# Fitting a Minibinder to a Bacterial Regulator

A tyrosine sits on a helix of our target, a predicted transcriptional regulator from Bacillota. Together with a leucine and a phenylalanine, it offers a hydrophobic patch among charged side chains. Our starting design, a 90-residue minibinder, meets this site with its third and fourth helices.

Target sequence: MSVKNHLKEIRMREYLIESKSEFARFLEVNEHAYIKWENEKSAPSMEVALMVAKKLNKKVDDIWYLG

Starting binder: MSMREIIIELLEKLAAKFPEDDPVHQVIEAVAEELKKQGELSANELMQVLIKQFREGLAGLKSAKQRRAVRKVVRVVSKKLIRLQAEAKQ

Predicted complex (target, then binder):
């Protein structure tokens, strides 16, 4: 069991942002942490996940899920 | 000058690089016109309007060359908006 996400699809398909670092700056999160999340090497804390979901106008489970 | 007004001005400069009858010009101008209808917007709201309008414009283009040109415009505008967001926070 691991935490998976749709961050790459959201970045590329919805926001049309090619750069992971630029998307992290838009989300106002640490760039290195964001890259790890997108690569599914880590997941954010619940507080950060809720903030990202709010920024993206989504629910947390629209972005993160158990694989 | 508001973030919205700065972005409108940038969009109009970018549109001017294409003839008025070029579909790329028309997509960029449609985005600028939509922003002109808006009141004050947060950076997040502004990004949402921009992305929605650009995605609608891209869906209407049949030429890969035209879509690539619009994606370059999206990149320039997104970078500017993200910079303005950072400046307003700092």
């Amino acid at each position: 069991m691991s935490v998976k996400n749709h961050l790459k699809e959201i970045r590329m398909r919805e926001y049309l942002i090619e750069s992971k670092s630029e998307f992290a700056r838009f989300l106002e999160v640490n760039e290195h942490a964001y890259i790890k999340w997108e690569n599914e090497k880590s997941a954010p804390s619940m507080e950060v996940a809720l903030m990202v979901a709010k920024k993206l106008n989504k629910k947390v489970d629209d972005i993160w899920y158990l694989g | 000058m508001s973030m919205r007004e700065i972005i409108i001005e940038l969009l109009e400069k970018l549109a001017a690089k294409f003839p008025e009858d070029d579909p790329v010009h028309q997509v960029i101008e449609a985005v600028a016109e939509e922003l002109k209808k808006q009141g004050e917007l947060s950076a997040n709201e502004l990004m949402q309007v921009l992305i929605k309008q650009f995605r609608e414009g891209l869906a209407g283009l049949k030429s890969a060359k035209q879509r690539r040109a619009v994606r370059k415009v999206v990149r320039v505008v997104s970078k500017k908006l993200i910079r303005l967001q950072a400046e307003a926070k700092q």

Binder helix 3 lays Met47 and Ile51 against that tyrosine, Tyr15. Helix 4 places Val74 on the target's Leu16 and Ile82 beside its Phe26.

None of these binders has been made or assayed, so every structure and outcome is a prediction. Each trial alters the current lead, the best design so far, and is compared with it.

## Trial 1: R55V

Problem: Binder Arg55, on helix 3, lies against target Glu14 and Leu16 and hydrogen-bonds to the backbone of Arg13. What does R55V do?

Solution: Predicted affinity falls sharply. Valine keeps only the Leu16 contact, probably because it is too short to reach the rest.

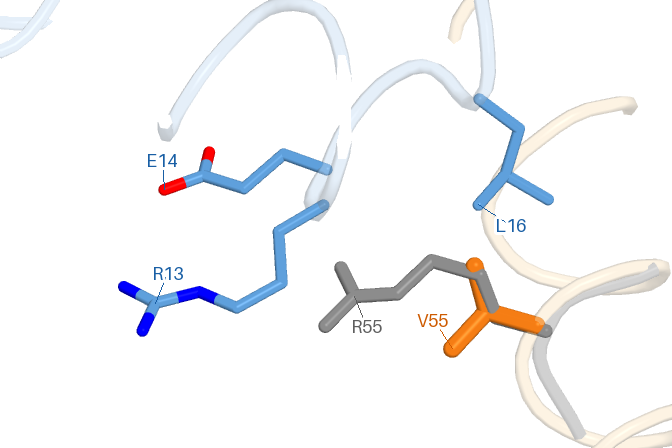
R55V beside target Arg13, Glu14 and Leu16, with the old side chain in gray, the new one in orange and target residues in blue. Throughout, dashed lines are the polar contacts of just the one model drawn; the text counts only contacts that most of the models share.

## Trial 2: I82Q

Problem: Binder Ile82 rests on Glu22, Arg25 and Phe26 of a target helix. How does the polar substitution I82Q fare?

Solution: It ranks far lower, and no reliable binding pose emerges. An amide may be a poor partner for the phenylalanine ring and the hydrocarbon stems of its charged neighbors.

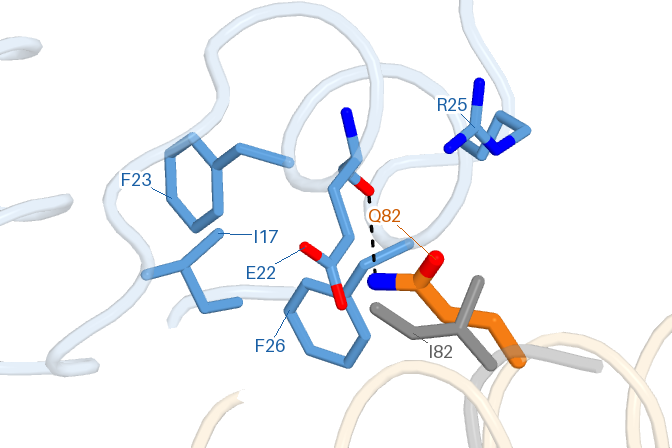
I82Q with target residues including Glu22, Arg25 and Phe26.

## Trial 3: I51L

Problem: Binder Ile51 leans on target Tyr15. What happens with its isomer, in I51L?

Solution: The modelled interface deteriorates badly, leaving the binder's placement uncertain. Leucine has the same size and similar hydrophobicity, which suggests that the position of the branch matters.

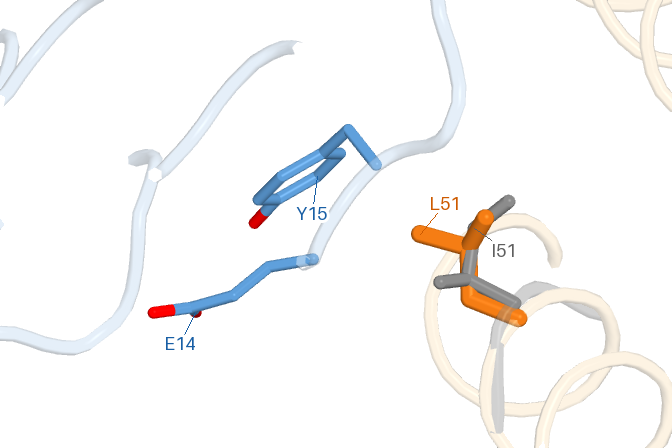
I51L beside target Glu14 and Tyr15.

## Trial 4: R55E

Problem: R55E reverses the charge of the binder arginine that meets target Arg13, Glu14 and Leu16. What follows?

Solution: Predicted affinity is much lower, with no dependable pose. Glutamate cannot donate arginine's hydrogen bond, and target Glu14 may repel it.

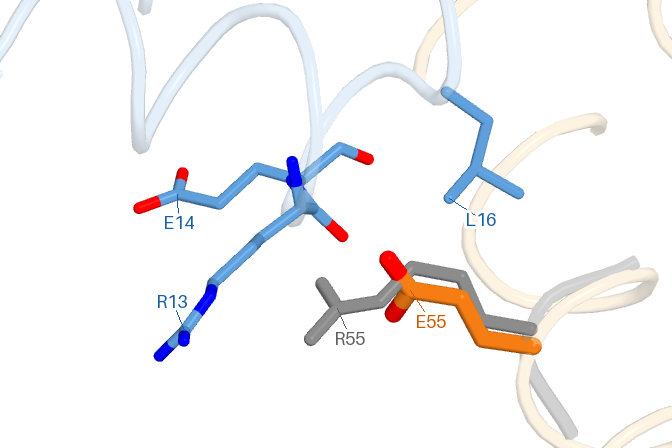
R55E beside target Arg13, Glu14 and Leu16.

## Trial 5: N44A

Problem: Binder Asn44, on helix 3, touches target Lys55 and hydrogen-bonds to its backbone. What is the effect of N44A?

Solution: Predicted affinity rises, and this variant replaces the starting design as the current lead. Alanine still touches Lys55, while binder Gln48 gains a hydrogen bond to the backbone of target Leu56. The smaller side chain may let helix 3 settle more comfortably.

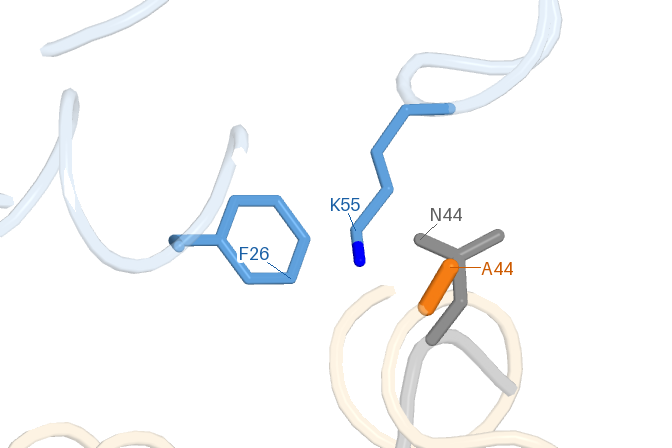
N44A beside target Phe26 and Lys55.

## Trial 6: R55T+R75H

Problem: In the current lead, Arg55 contacts target Glu14 and Leu16, and Arg75 on helix 4 forms a salt bridge with target Glu18. How does R55T+R75H compare?

Solution: The pair ranks far lower. Threonine only grazes Leu16, and histidine gives up the salt bridge for a faint contact with target Glu22. Lost reach or charge at either position could be responsible.

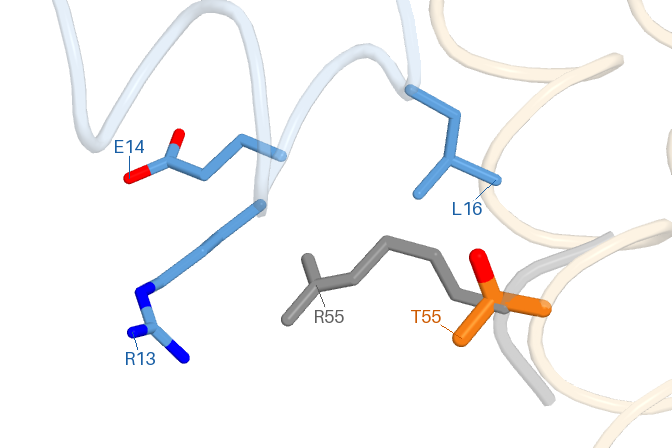
R55T beside target Arg13, Glu14 and Leu16.

## Trial 7: M47W+I82W

Problem: Binder Met47 sits against target Tyr15 and Phe26, and binder Ile82 against Glu22, Arg25 and Phe26. What comes of M47W+I82W?

Solution: It is predicted to impair binding severely, and the complex has no clear arrangement. The bulky rings may crowd Phe26, though their effects cannot be separated.

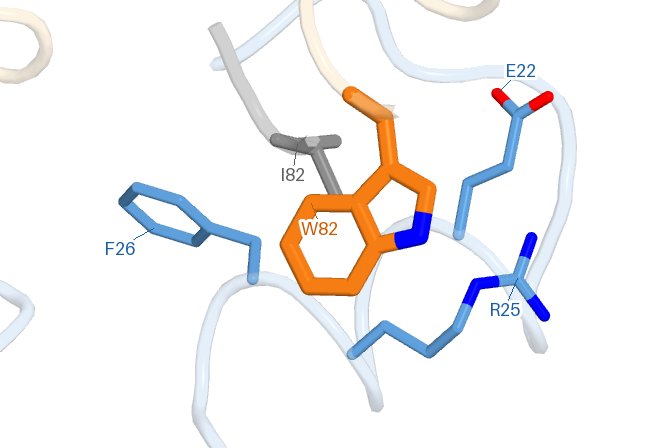
I82W beside target Glu22, Arg25 and Phe26.

## Trial 8: R71A+Q85N

Problem: On helix 4, binder Arg71 just brushes target Leu16. Binder Gln85 touches target Glu28 and hydrogen-bonds to Lys55 and the backbone of Arg25 and Phe26. What does R71A+Q85N do?

Solution: Predicted affinity falls steeply, and the pose is unresolved. Asparagine, one carbon shorter, may not span glutamine's hydrogen bonds, but removing the arginine could also contribute.

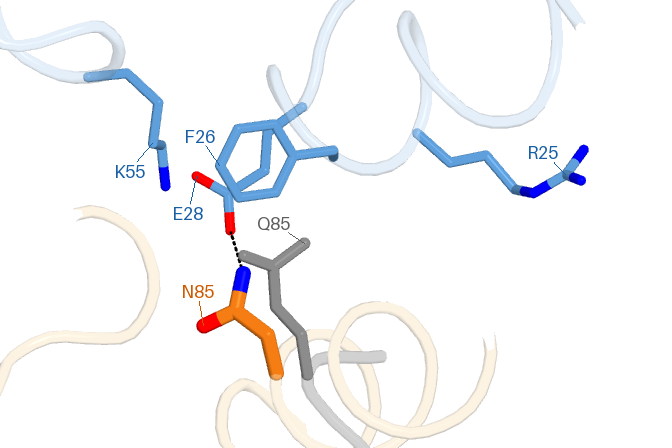
Q85N among target Arg25, Phe26, Glu28 and Lys55.

## Trial 9: R55E

Problem: Binder Arg55 lies along target Glu14 and Leu16. How does R55E behave now that the binder carries N44A?

Solution: Again it ranks far lower. Glutamate now contacts target Leu50, Lys59 and Val60, hydrogen-bonding to the Val60 backbone, and binder Gln48 loses its bond to target Leu56. These partners imply a different pose, perhaps because a negative charge is unwelcome near Glu14.

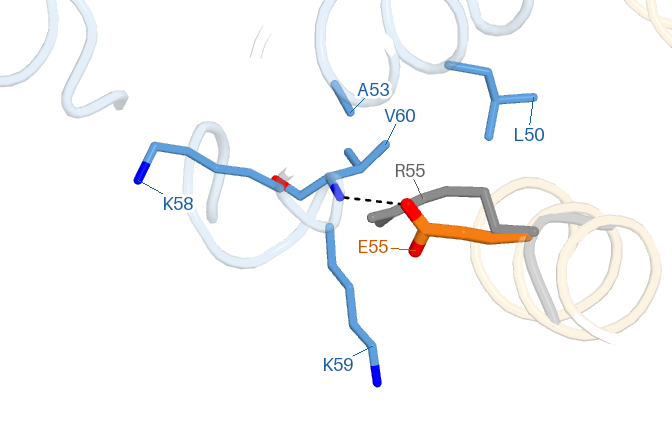
R55E near target Leu50, Lys59 and Val60, with the old binder laid onto the variant's pose.

## Trial 10: I51Y+V74W

Problem: Binder Ile51 and Val74 cover target Tyr15 and Leu16, respectively. What if both turn aromatic, in I51Y+V74W?

Solution: The modelled interface deteriorates greatly, and no trustworthy pose remains. One or both rings may be too large for the space over these adjacent target residues.

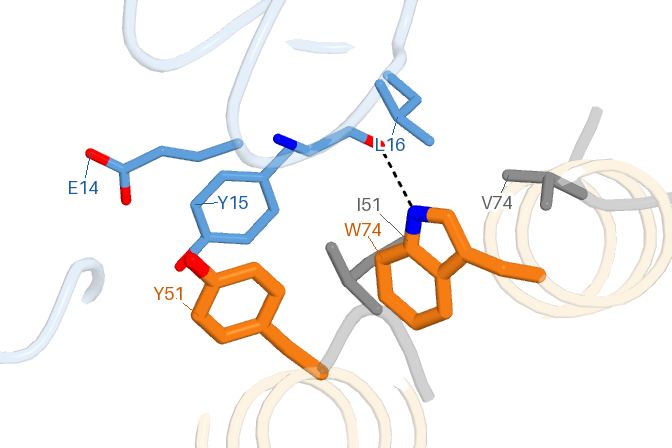
I51Y+V74W beside target Glu14, Tyr15 and Leu16.

## Trial 11: V74T+I82A

Problem: Binder Val74 meets target Leu16, while binder Ile82 meets Glu22, Arg25 and Phe26. Where does V74T+I82A rank?

Solution: It ranks far lower, without a well-defined pose. Threonine swaps a methyl for a hydroxyl and alanine removes most of a side chain, so either could weaken hydrophobic packing.

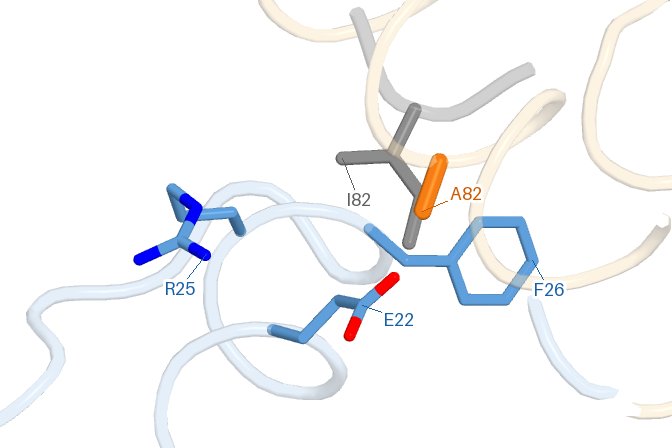
I82A beside target Glu22, Arg25 and Phe26.

## Trial 12: A44V

Problem: Binder Ala44 touches target Lys55. What changes with the larger side chain of A44V?

Solution: Predicted affinity is lower. Valine reaches target Phe26 as well as Lys55, and binder Ile51 picks up target Leu16, but binder Gln48 loses its hydrogen bond to the Leu56 backbone. The added bulk may shift helix 3 at a cost the new contacts do not repay.

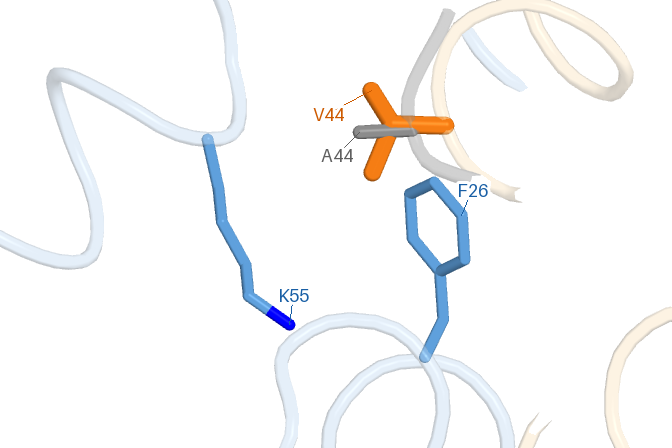
A44V beside target Phe26 and Lys55.

## Trial 13: V74A

Problem: Binder Val74 rests on Leu16, in a target loop. How does the design respond to V74A?

Solution: The substitution is predicted to impair binding. Alanine makes no consistent contact with the target, and binder Arg55 also loses its hold on Leu16. Valine seems to support the packing around that leucine.

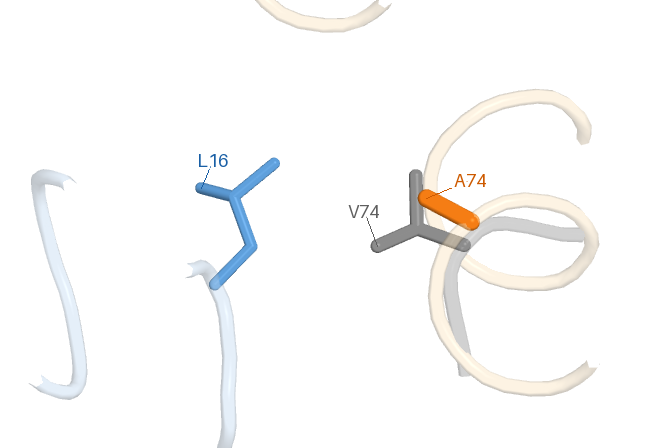
V74A beside target Leu16.

## Trial 14: I82Y

Problem: Binder Ile82 nestles against target Glu22, Arg25 and Phe26. What does a ring do here, in I82Y?

Solution: Predicted affinity is far lower, and the binder cannot be placed with confidence. Taken with the glutamine result, this suggests a spot suited to a compact, nonpolar side chain.

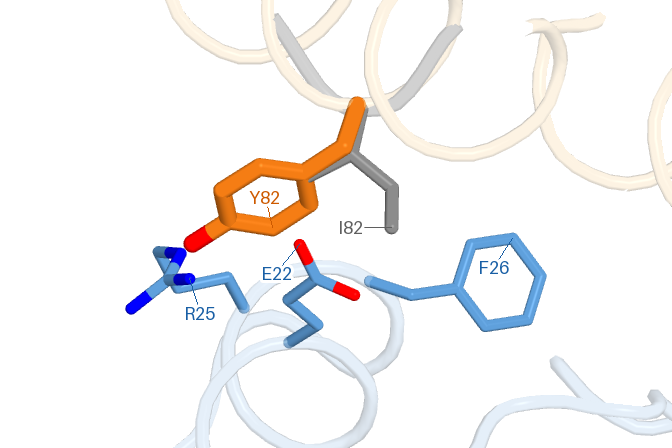
I82Y laid onto the earlier design's pose, beside target Glu22, Arg25 and Phe26.

## Trial 15: I51W+Q85I

Problem: Binder Ile51 contacts target Tyr15, and binder Gln85 hydrogen-bonds to target Arg25, Phe26 and Lys55. How does I51W+Q85I fare?

Solution: The variant ranks much lower and yields no reliable pose. Isoleucine's side chain cannot form hydrogen bonds and tryptophan may crowd Tyr15, so either could explain the drop.

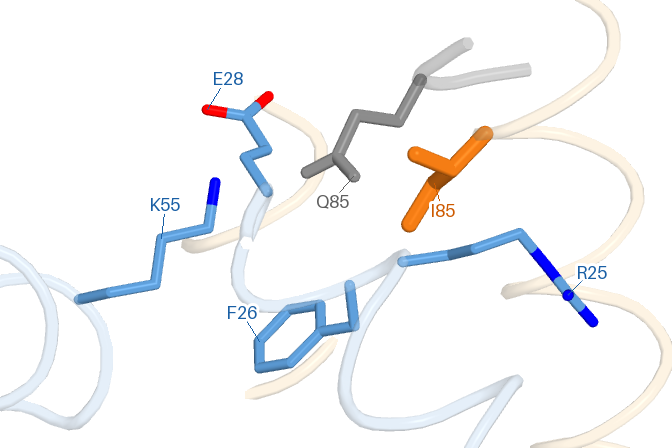
Q85I among target Arg25, Phe26, Glu28 and Lys55.

## Trial 16: I51M

Problem: Binder Ile51 presents a branched side chain to target Tyr15. What happens with an unbranched one, in I51M?

Solution: The modelled interface improves, and I51M joins N44A in the current lead. Methionine reaches both Tyr15 and Leu16, and binder Arg55 gains a hydrogen bond to the backbone of target Glu14. A slender, flexible chain may fit where leucine's forked tip does not.

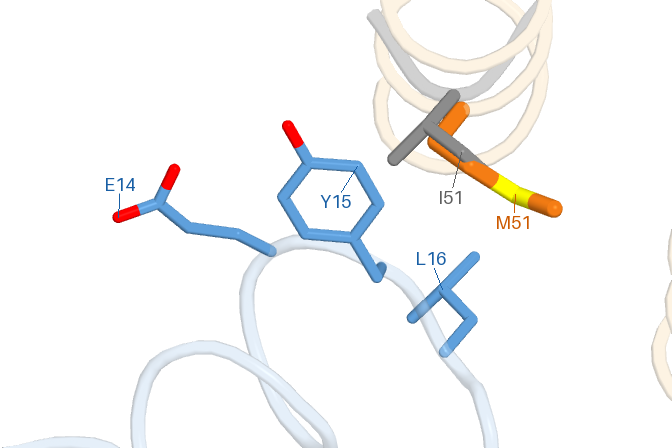
I51M beside target Glu14, Tyr15 and Leu16.

## Trial 17: A44T+I82F

Problem: Binder Ala44 sits on target Lys55, and binder Ile82 on Glu22, Arg25 and Phe26. What results from A44T+I82F?

Solution: Predicted affinity falls a long way, and the pose is uncertain. Both substitutions add bulk where larger residues have already ranked lower, so neither can take sole blame.

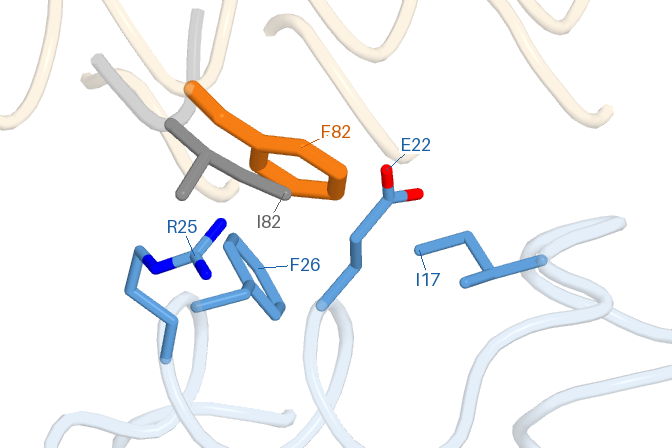
I82F beside target Ile17, Glu22, Arg25 and Phe26.

## Trial 18: Q26K+Q48R

Problem: Binder Gln26, on helix 2, has no lasting target contact. Binder Gln48, on helix 3, lies against target Tyr15 and hydrogen-bonds to it and to the Leu56 backbone. What does Q26K+Q48R do?

Solution: The pair is predicted to improve binding, and both substitutions enter the current lead. Arg48 stays against Tyr15, reaches target Asn57, and trades the earlier hydrogen bonds for one to the backbone of target Lys55. Binder Lys26 has no regular partner on the target, so arginine's reach is the likelier explanation, although neither substitution is tried alone.

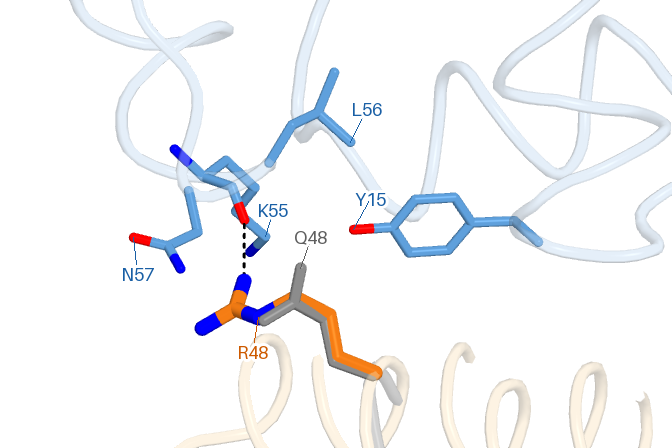
Q48R among target Tyr15, Lys55, Leu56 and Asn57.

## What this target wants

The best design overall carries Q26K+N44A+Q48R+I51M. It ranks far higher than the start, and its interface is predicted with confidence.

Final binder: MSMREIIIELLEKLAAKFPEDDPVHKVIEAVAEELKKQGELSAAELMRVLMKQFREGLAGLKSAKQRRAVRKVVRVVSKKLIRLQAEAKQ

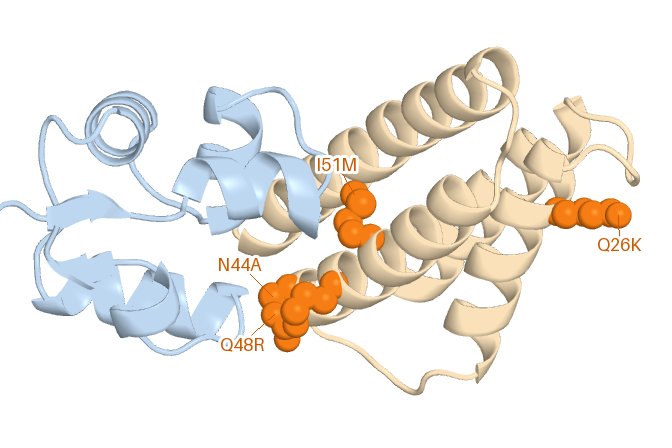
The final complex, with the target in pale blue, the binder in pale orange and side chains that differ from the start as orange spheres.

The predictions favor a hydrophobic center of precisely shaped, nonaromatic side chains. Binder Met47 covers target Tyr15 and Phe26, and flexible Met51 spans Tyr15 and Leu16. On helix 4, Val74 supplies enough bulk to reach target Leu16, while compact Ile82 fits against target Glu22, Arg25 and Phe26. At binder position 44, a small alanine is preferred beside target Lys55.

Around that center, the models favor long polar side chains that reach the target's backbone, as binder Arg48, Arg55 and Gln85 do. Positive charges complete the final interface, with binder Lys79 and Lys89 forming salt bridges to target Glu22 and Glu28, though neither lysine is varied here.

In the binder, the predictions argue against valine at 44, leucine at 51, a short or acidic residue at 55, alanine at 74, and glutamine or tyrosine at 82. Every variant that adds an aromatic ring to the center or replaces Gln85 also ranks far lower, although most of that evidence comes from paired substitutions.